# Fitting a minibinder to the helices and loop of MobB

A tryptophan stood out at this site on the bacterial mobilization protein MobB. It sat in a loop between two helical stretches, which offered a run of leucines bordered by charged side chains. The binder, 82 residues long, laid two helices across this surface.

The target sequence: MDSQDRKPHTVRVRLTTAQLTDLRNQAQAANKSMSELIRLRATHQAVISHADDSTAQRIDQLGRLLKHLYPKDKGWASGDDRRRWWQLVEELRRTAAMLRRTP

The starting binder: DRKKRRRRKLRIMLRMMMRIIRFIRSLLLSGGDLPSSTRKLLLRVLEFMIKFVKRAKEFLEEEEEEDEEDEEEDEEEEKKKQ

Structure prediction before any mutation:
């Protein structure tokens, strides 16, 4: 038997009745076993413990893209549009920094 | 040549803005854990980008109409010189 069945480890956790019911309902809605759902959520949440960094990087990238597209040609962008554009860039940068500070 | 180069840059900018709109929608759809203030900011950016794309398209159409008027005027002057 190939030992690379990829699930050689077992972890036990204690759950309240409400938590167990919630997990069972989620598994049924997703058409997955309890074990598969727990595995996906646990590994997804482990990656998501860095999700604020990933989300912060994507928001920071959005801010940099908007800054790059900043309209210098006044023919189609009013002064108000340009001011609002810059405000959004700054808010995105600040938001990305705030998300990274929430460890 | 100068007008042509400006219109090309504007079309590229429109393409990039459409990519940004799709990027924001992806963040909103996949970001169920986003703080409420962050979600509201992304919605404001999305709305602004959609309005801005509309303005840029209208401006591009206006420039094309102006070029057509200039060409008609030049032809009229050449006929009068004959």
């Amino acid at each position: 038997m190939d030992s690379q069945d990829r699930k050689p480890h077992t972890v036990r956790v204690r759950l309240t009745t409400a938590q167990l019911t919630d997990l069972r309902n989620q598994a049924q809605a997703a058409n997955k076993s309890m074990s598969e759902l727990i595995r996906l959520r646990a590994t997804h949440q482990a990656v998501i413990s860095h999700a604020d960094d990933s989300t912060a990087q994507r928001i920071d990238q959005l801010g940099r893209l908007l800054k790059h597209l900043y309209p210098k040609d006044k023919g189609w962008a009013s002064g108000d549009d340009r001011r609002r554009w810059w405000q959004l860039v700054e808010e995105l940068r600040r938001t990305a920094a705030m998300l990274r500070r929430t460890p | 040549d100068r007008k042509k180069r400006r219109r090309r840059k504007l079309r590229i900018m429109l393409r990039m803005m459409m990519r940004i709109i799709r990027f924001i929608r992806s963040l909103l759809l996949s970001g169920g854990d986003l703080p409420s203030s962050t979600r509201k900011l992304l919605l404001r950016v999305l709305e602004f980008m959609i309005k801005f794309v509309k303005r840029a398209k209208e401006f591009l159409e206006e420039e094309e109409e102006e070029d057509e008027e200039d060409e008609e005027e030049d032809e009229e002057e050449e006929k009068k010189k004959q």

Every structure and every verdict on binding here came from computation, with nothing measured at the bench. Each variant carried one mutation in the binder and was compared with the reference, the best design up to that point.

## The leucine-rich surface and the tryptophan loop

Mutating leucine 41 to lysine was predicted to be harmful. From the binder's second helix, the leucine had rested against the target's Glu91, Leu92 and Thr95. Lysine might have paired with the glutamate, but the variant yielded no reliable pose. Plausibly, a charge was unwelcome so close to Leu92.

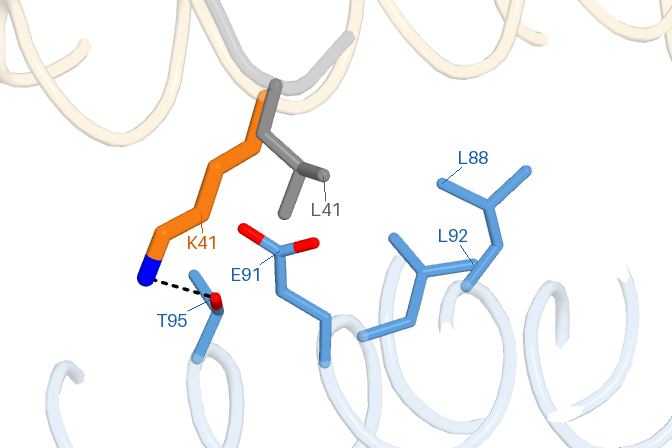
Leucine 41 to lysine near the target's Glu91, Leu92 and Thr95, with the old side chain gray, the new one orange and target residues blue. Here and below, any dashes link polar atoms that lie close in one sampled model; only those that persist from model to model count as bonds in the text.

Methionine 17 to tyrosine, in the first helix, was predicted to be helpful. The methionine had only grazed the target's Leu69 and Trp85. The tyrosine packed against both and hydrogen-bonded to the backbone of Leu69, although binder Met13 lost touch with the target's Trp76. A ring with a polar tip seemed to suit this spot, and the variant became the reference.

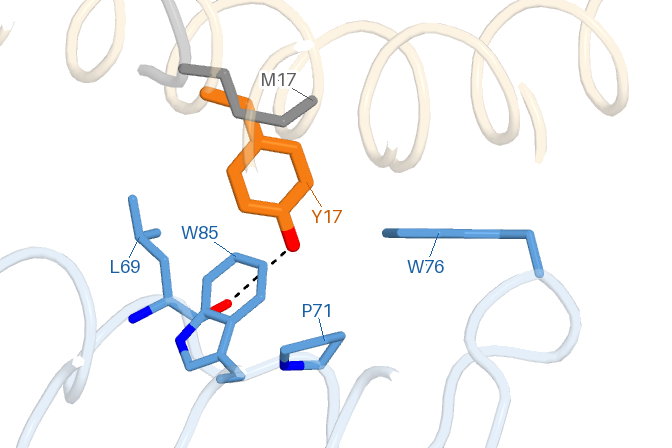
Methionine 17 to tyrosine beside the target's Leu69 and Trp85, with the old binder laid onto the new pose.

Phenylalanine 48 to leucine came out as very harmful in the prediction. The ring had spread across the target's Asp81, Arg84, Trp85 and Leu88. With leucine, the complex could not be placed with confidence, so no new contacts could be read. Hydrophobic character alone was apparently not enough.

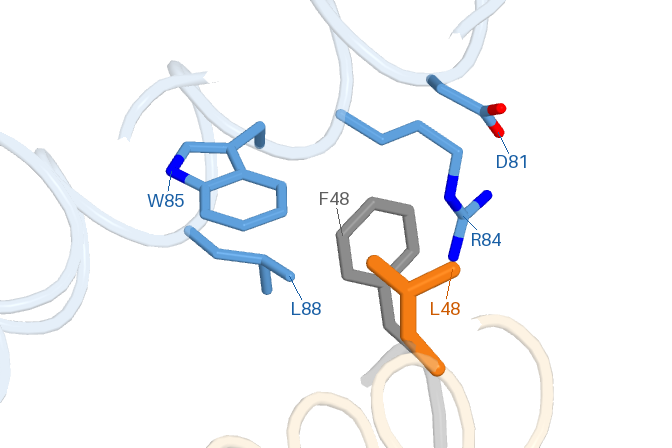
Phenylalanine 48 to leucine among the target's Asp81, Arg84, Trp85 and Leu88, with the variant laid onto the earlier pose.

Changing phenylalanine 52 to methionine was predicted to be very helpful. The ring had touched the target's Pro71, Ala77, Asp81 and Trp85. Methionine gave up the proline and alanine, kept the rest and reached Trp76, while binder Arg6 regained a salt bridge to the target's Asp73. A flexible chain perhaps fitted the two tryptophans better than a rigid ring. This became the reference, now carrying Tyr17 and Met52.

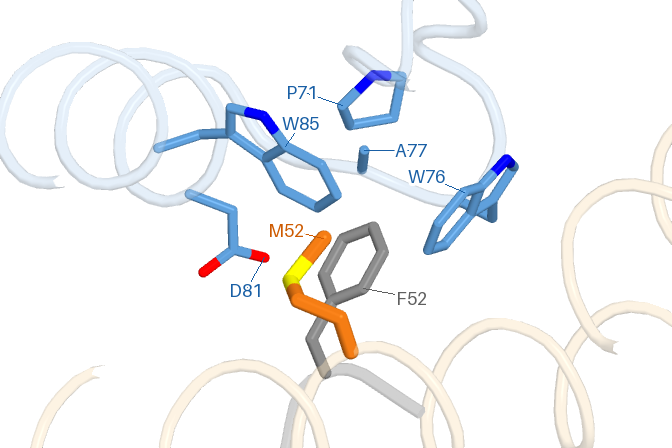
Phenylalanine 52 to methionine near the target's Trp76, Asp81 and Trp85.

## The helical end of the site

Leucine 27 to isoleucine was predicted to be strongly harmful. Both isomers leaned on the target's Arg58. Elsewhere, binder Ser30 and Leu41 gained contacts with the target's Arg58 and Thr95, while the salt bridge to Asp73 and binder Phe48's contact with Asp81 disappeared. Branching next to the backbone may have disturbed the helix, but the contacts did not explain so large a penalty.

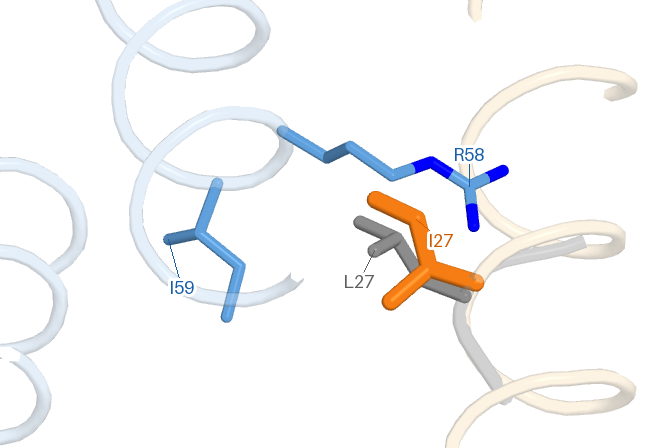
Leucine 27 to isoleucine by the target's Arg58 and Ile59, with the old binder laid onto the new pose.

Trimming leucine 41 to alanine was also very harmful, according to the prediction. Leucine had covered the target's Glu91 and Leu92, whereas alanine reached only the glutamate. Together with the lysine result, this suggested a need for a nonpolar side chain long enough to meet Leu92.

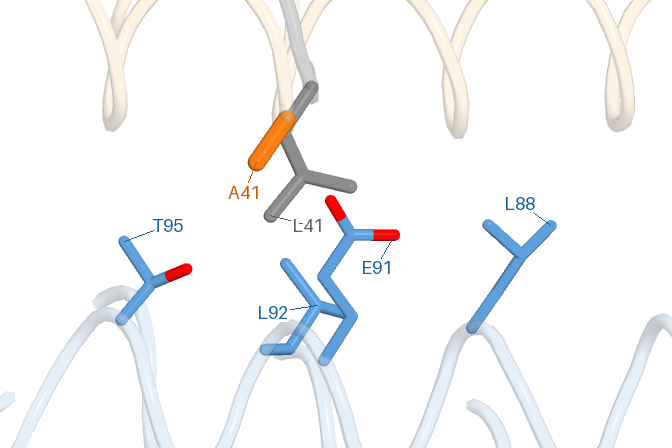
Leucine 41 to alanine opposite the target's Glu91, Leu92 and Thr95.

## Around the loop

Methionine 13 to tryptophan was predicted to be harmless but no improvement. Where methionine had brushed the target's Leu69, Tyr70 and Pro71, the indole packed against Leu69, Tyr70, Lys74 and Trp76. Binder Tyr17 added a hydrogen bond to Trp76 and Phe23 reached the target's Gln61, but the salt bridge to Asp73 was lost. More contact did not mean better predicted binding, and methionine stayed.

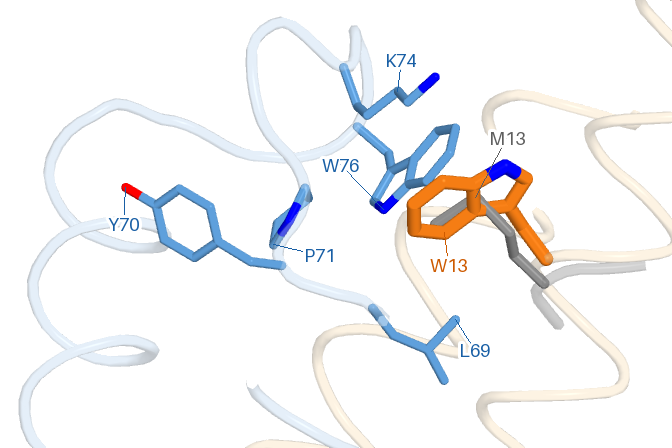
Methionine 13 to tryptophan against the target's Leu69, Tyr70, Lys74 and Trp76.

Replacing tyrosine 17 with histidine was predicted to be harmful. Tyrosine had hydrogen-bonded to the target's Leu69 backbone and packed against Leu69, Trp76 and Trp85. Histidine kept only Trp85, and new contacts farther along the helix did not compensate. The smaller ring probably lacked the reach.

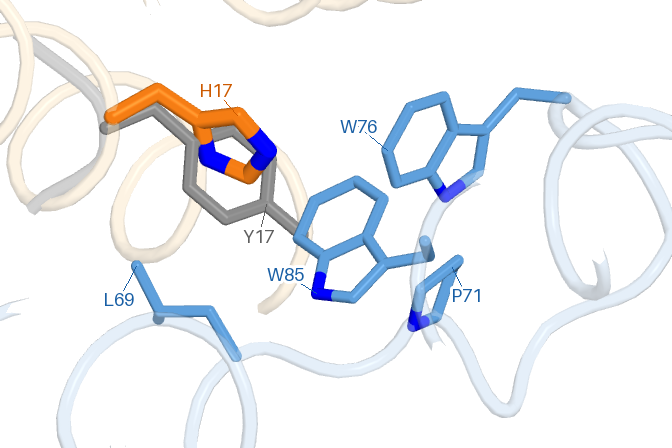
Tyrosine 17 to histidine amid the target's Leu69, Trp76 and Trp85.

For alanine 56 to leucine, the predicted effect was severely harmful. Alanine had sat against the target's Trp76, but leucine found no stable partner. The binder shifted, and its Leu10, Phe23 and Phe48 let go of the target's Trp76, Arg58 and Asp81, respectively. There was probably room for only a small side chain here.

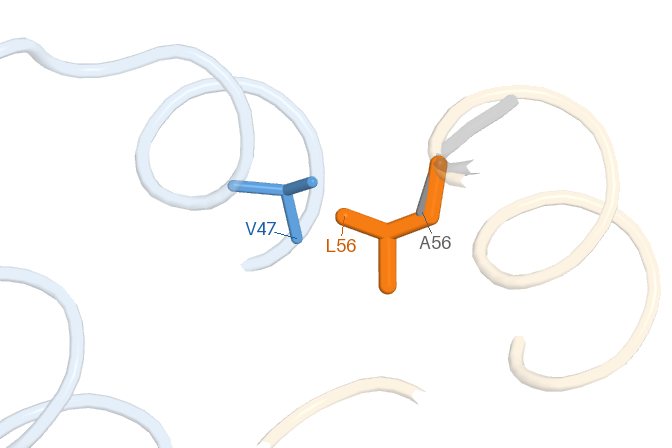
Alanine 56 to leucine with the target's Val47 drawn and the old binder laid onto the new pose.

## The polar rim and its nonpolar neighbours

Phenylalanine 23 to tyrosine was predicted to be helpful. Phenylalanine had lain against the target's Arg58 and Leu62. Tyrosine stayed on Leu62 and formed hydrogen bonds to Gln61 and the backbone of Arg58. The added hydroxyl seemed well matched to a place where a nonpolar patch met polar groups. Tyr23 joined Tyr17 and Met52 in the new reference.

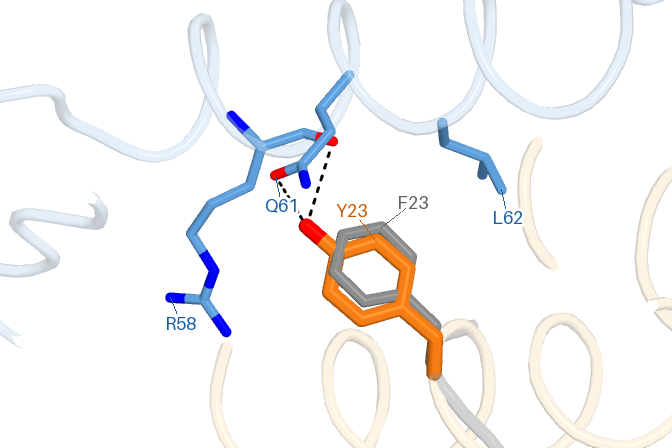
Phenylalanine 23 to tyrosine beside the target's Arg58, Gln61 and Leu62.

Swapping arginine 55 for lysine was harmless in the prediction, with no gain. Lysine preserved the salt bridge to the target's Asp81 and also packed against it. Either positive side chain appeared to serve, and arginine remained.

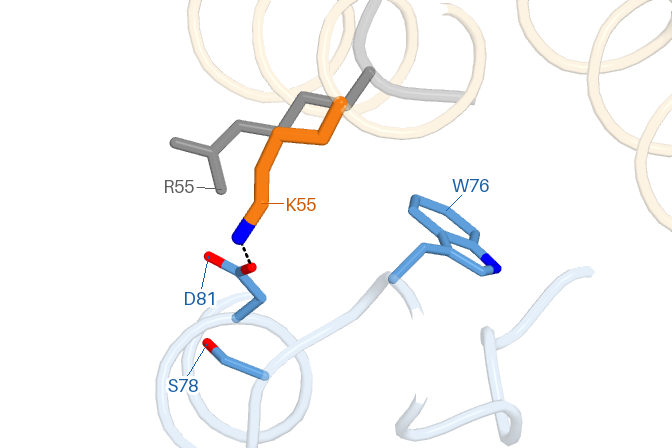
Arginine 55 to lysine near the target's Trp76, Ser78 and Asp81, with the old binder laid onto the new pose.

Valine 45 to threonine was likewise predicted to be neutral. Valine had packed against the target's Leu88 and Leu92, while threonine only skimmed those and Leu66. Binder Ile20 picked up the target's Leu65. Similar shape may have made the polar group tolerable, but valine was kept.

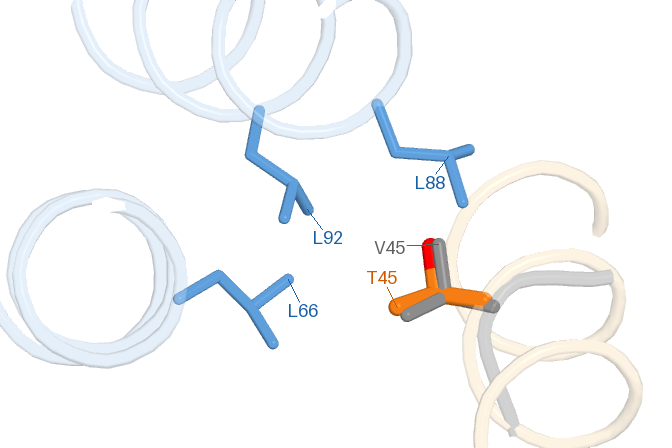
Valine 45 to threonine facing the target's Leu66, Leu88 and Leu92, with the old binder laid onto the new pose.

Enlarging isoleucine 24 to phenylalanine was predicted to be harmful. The ring extended isoleucine's contact with the target's Leu62 to Leu66 and Leu92, but neighbouring binder Tyr23 lost its hydrogen bonds to Arg58 and Gln61. The extra bulk may have nudged that tyrosine out of position.

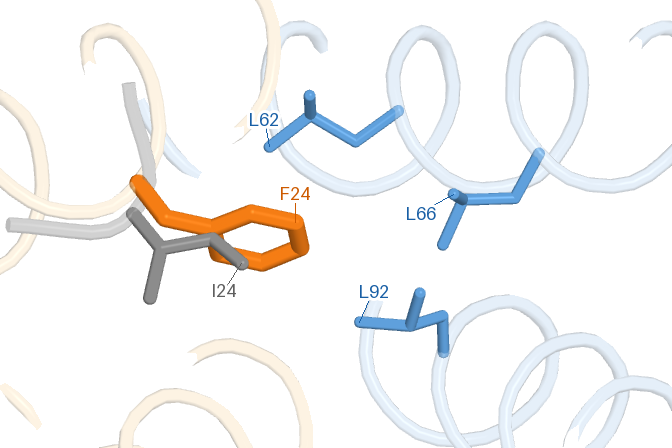
Isoleucine 24 to phenylalanine among the target's Leu62, Leu66 and Leu92.

## Along the binder's helices

Lysine 79 to aspartate left predicted binding essentially unchanged. Neither residue made lasting contact with the target, which likely explained why reversing the charge was harmless. The mutation was not retained.

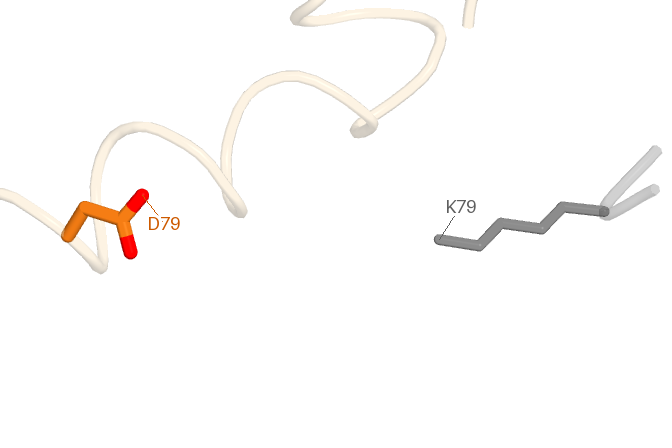
Lysine 79 to aspartate, with no target residue close enough to draw and the old binder laid onto the new pose.

Phenylalanine 48 to asparagine was predicted to be harmless, though no better. Asparagine dropped the ring's contacts with the target's Asp81 and Trp85, kept Leu88 and hydrogen-bonded to Arg84. Binder Leu42, Arg44 and Met52 gained packing, while Tyr23 lost its backbone hydrogen bond. A ring was therefore not essential. The bond to Arg84 may have supplied something leucine could not, although leucine had been tried in an earlier reference. Phenylalanine stayed.

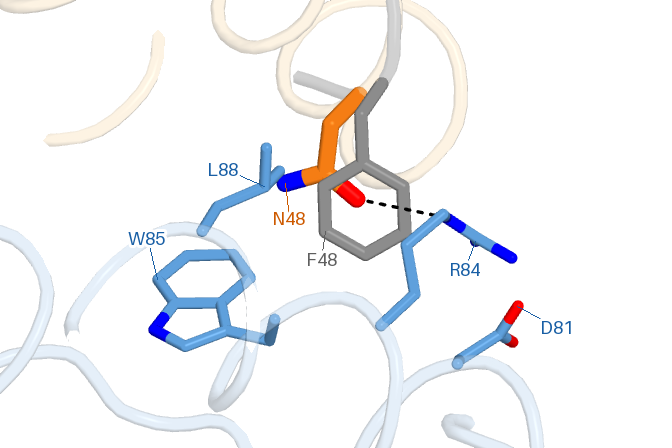
Phenylalanine 48 to asparagine by the target's Asp81, Arg84, Trp85 and Leu88.

With leucine 41 to methionine, the prediction was again neutral. Methionine released the target's Glu91 but held Leu92 and Thr95. Unlike lysine or alanine, it was both long and nonpolar, which fitted the earlier reading of this position. Leucine was retained.

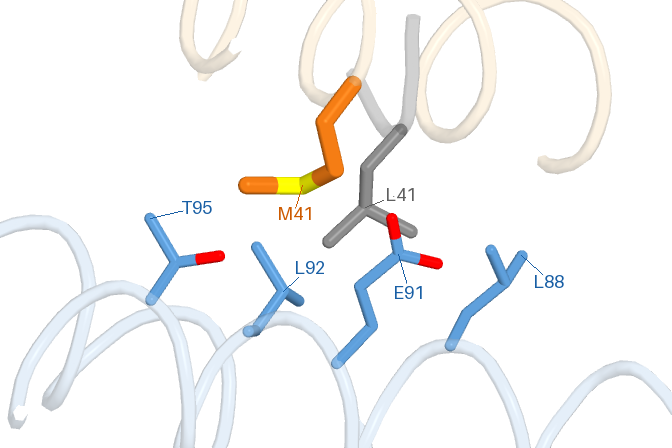
Leucine 41 to methionine opposite the target's Glu91, Leu92 and Thr95.

Methionine 13 to glutamine was predicted to be harmless, without benefit. Methionine's faint contacts with the target's Leu69, Tyr70 and Pro71 shrank to a light touch on Tyr70. Since tryptophan had also made little difference, this position seemed to contribute little, and the reference stood.

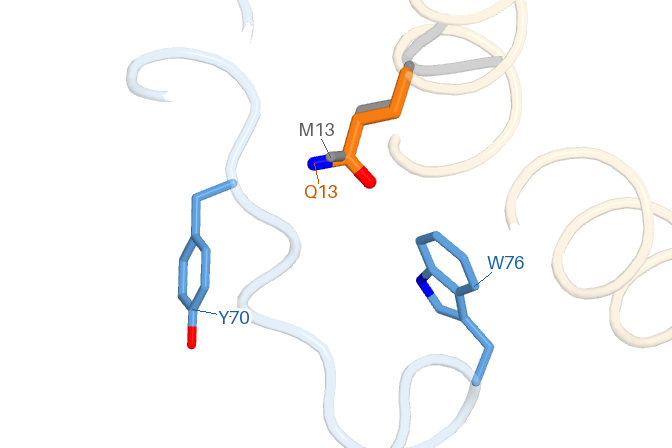
Methionine 13 to glutamine near the target's Tyr70 and Trp76, with the old binder laid onto the new pose.

## The interface as a whole

The best design combined methionine 17 to tyrosine, phenylalanine 52 to methionine and phenylalanine 23 to tyrosine. It was predicted to bind far better than the starting binder, with a confidently modelled interface.

Its sequence: DRKKRRRRKLRIMLRMYMRIIRYIRSLLLSGGDLPSSTRKLLLRVLEFMIKMVKRAKEFLEEEEEEDEEDEEEDEEEEKKKQ

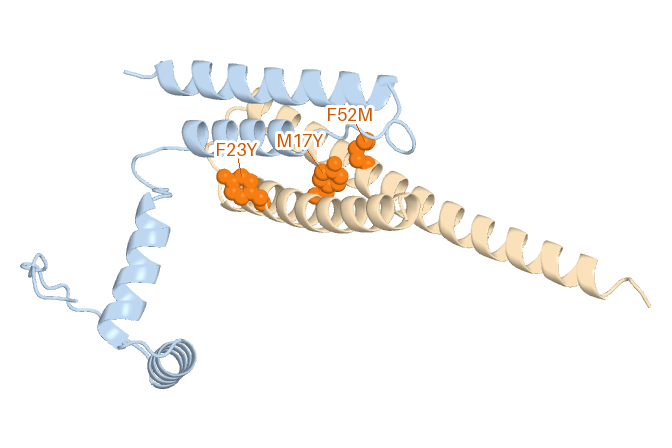
The final complex, with the target pale blue, the binder pale orange and side chains that differ from the start as orange spheres.

Around the target's Trp76 and Trp85, the predictions favored a flexible methionine at binder position 52 and a small alanine at 56. They favored tyrosines at binder positions 17 and 23, each pairing nonpolar packing with hydrogen bonding, near the target's Leu69 and Gln61, respectively. Binder position 41 did best with leucine or methionine against the target's Leu92. Position 48 accepted phenylalanine or asparagine beside the target's Arg84, and 55 took either arginine or lysine opposite its Asp81. Binder positions 13 and 79 tolerated the changes tried, as 45 did threonine.

The predictions argued against extra bulk at binder positions 24 and 56, lysine or alanine at 41, histidine at 17, and the seemingly mild swaps to isoleucine at 27 and leucine at 48. Overall, they favored side chains sized to cover the target's leucines and tryptophans without crowding, with polar tips where a partner lay within reach.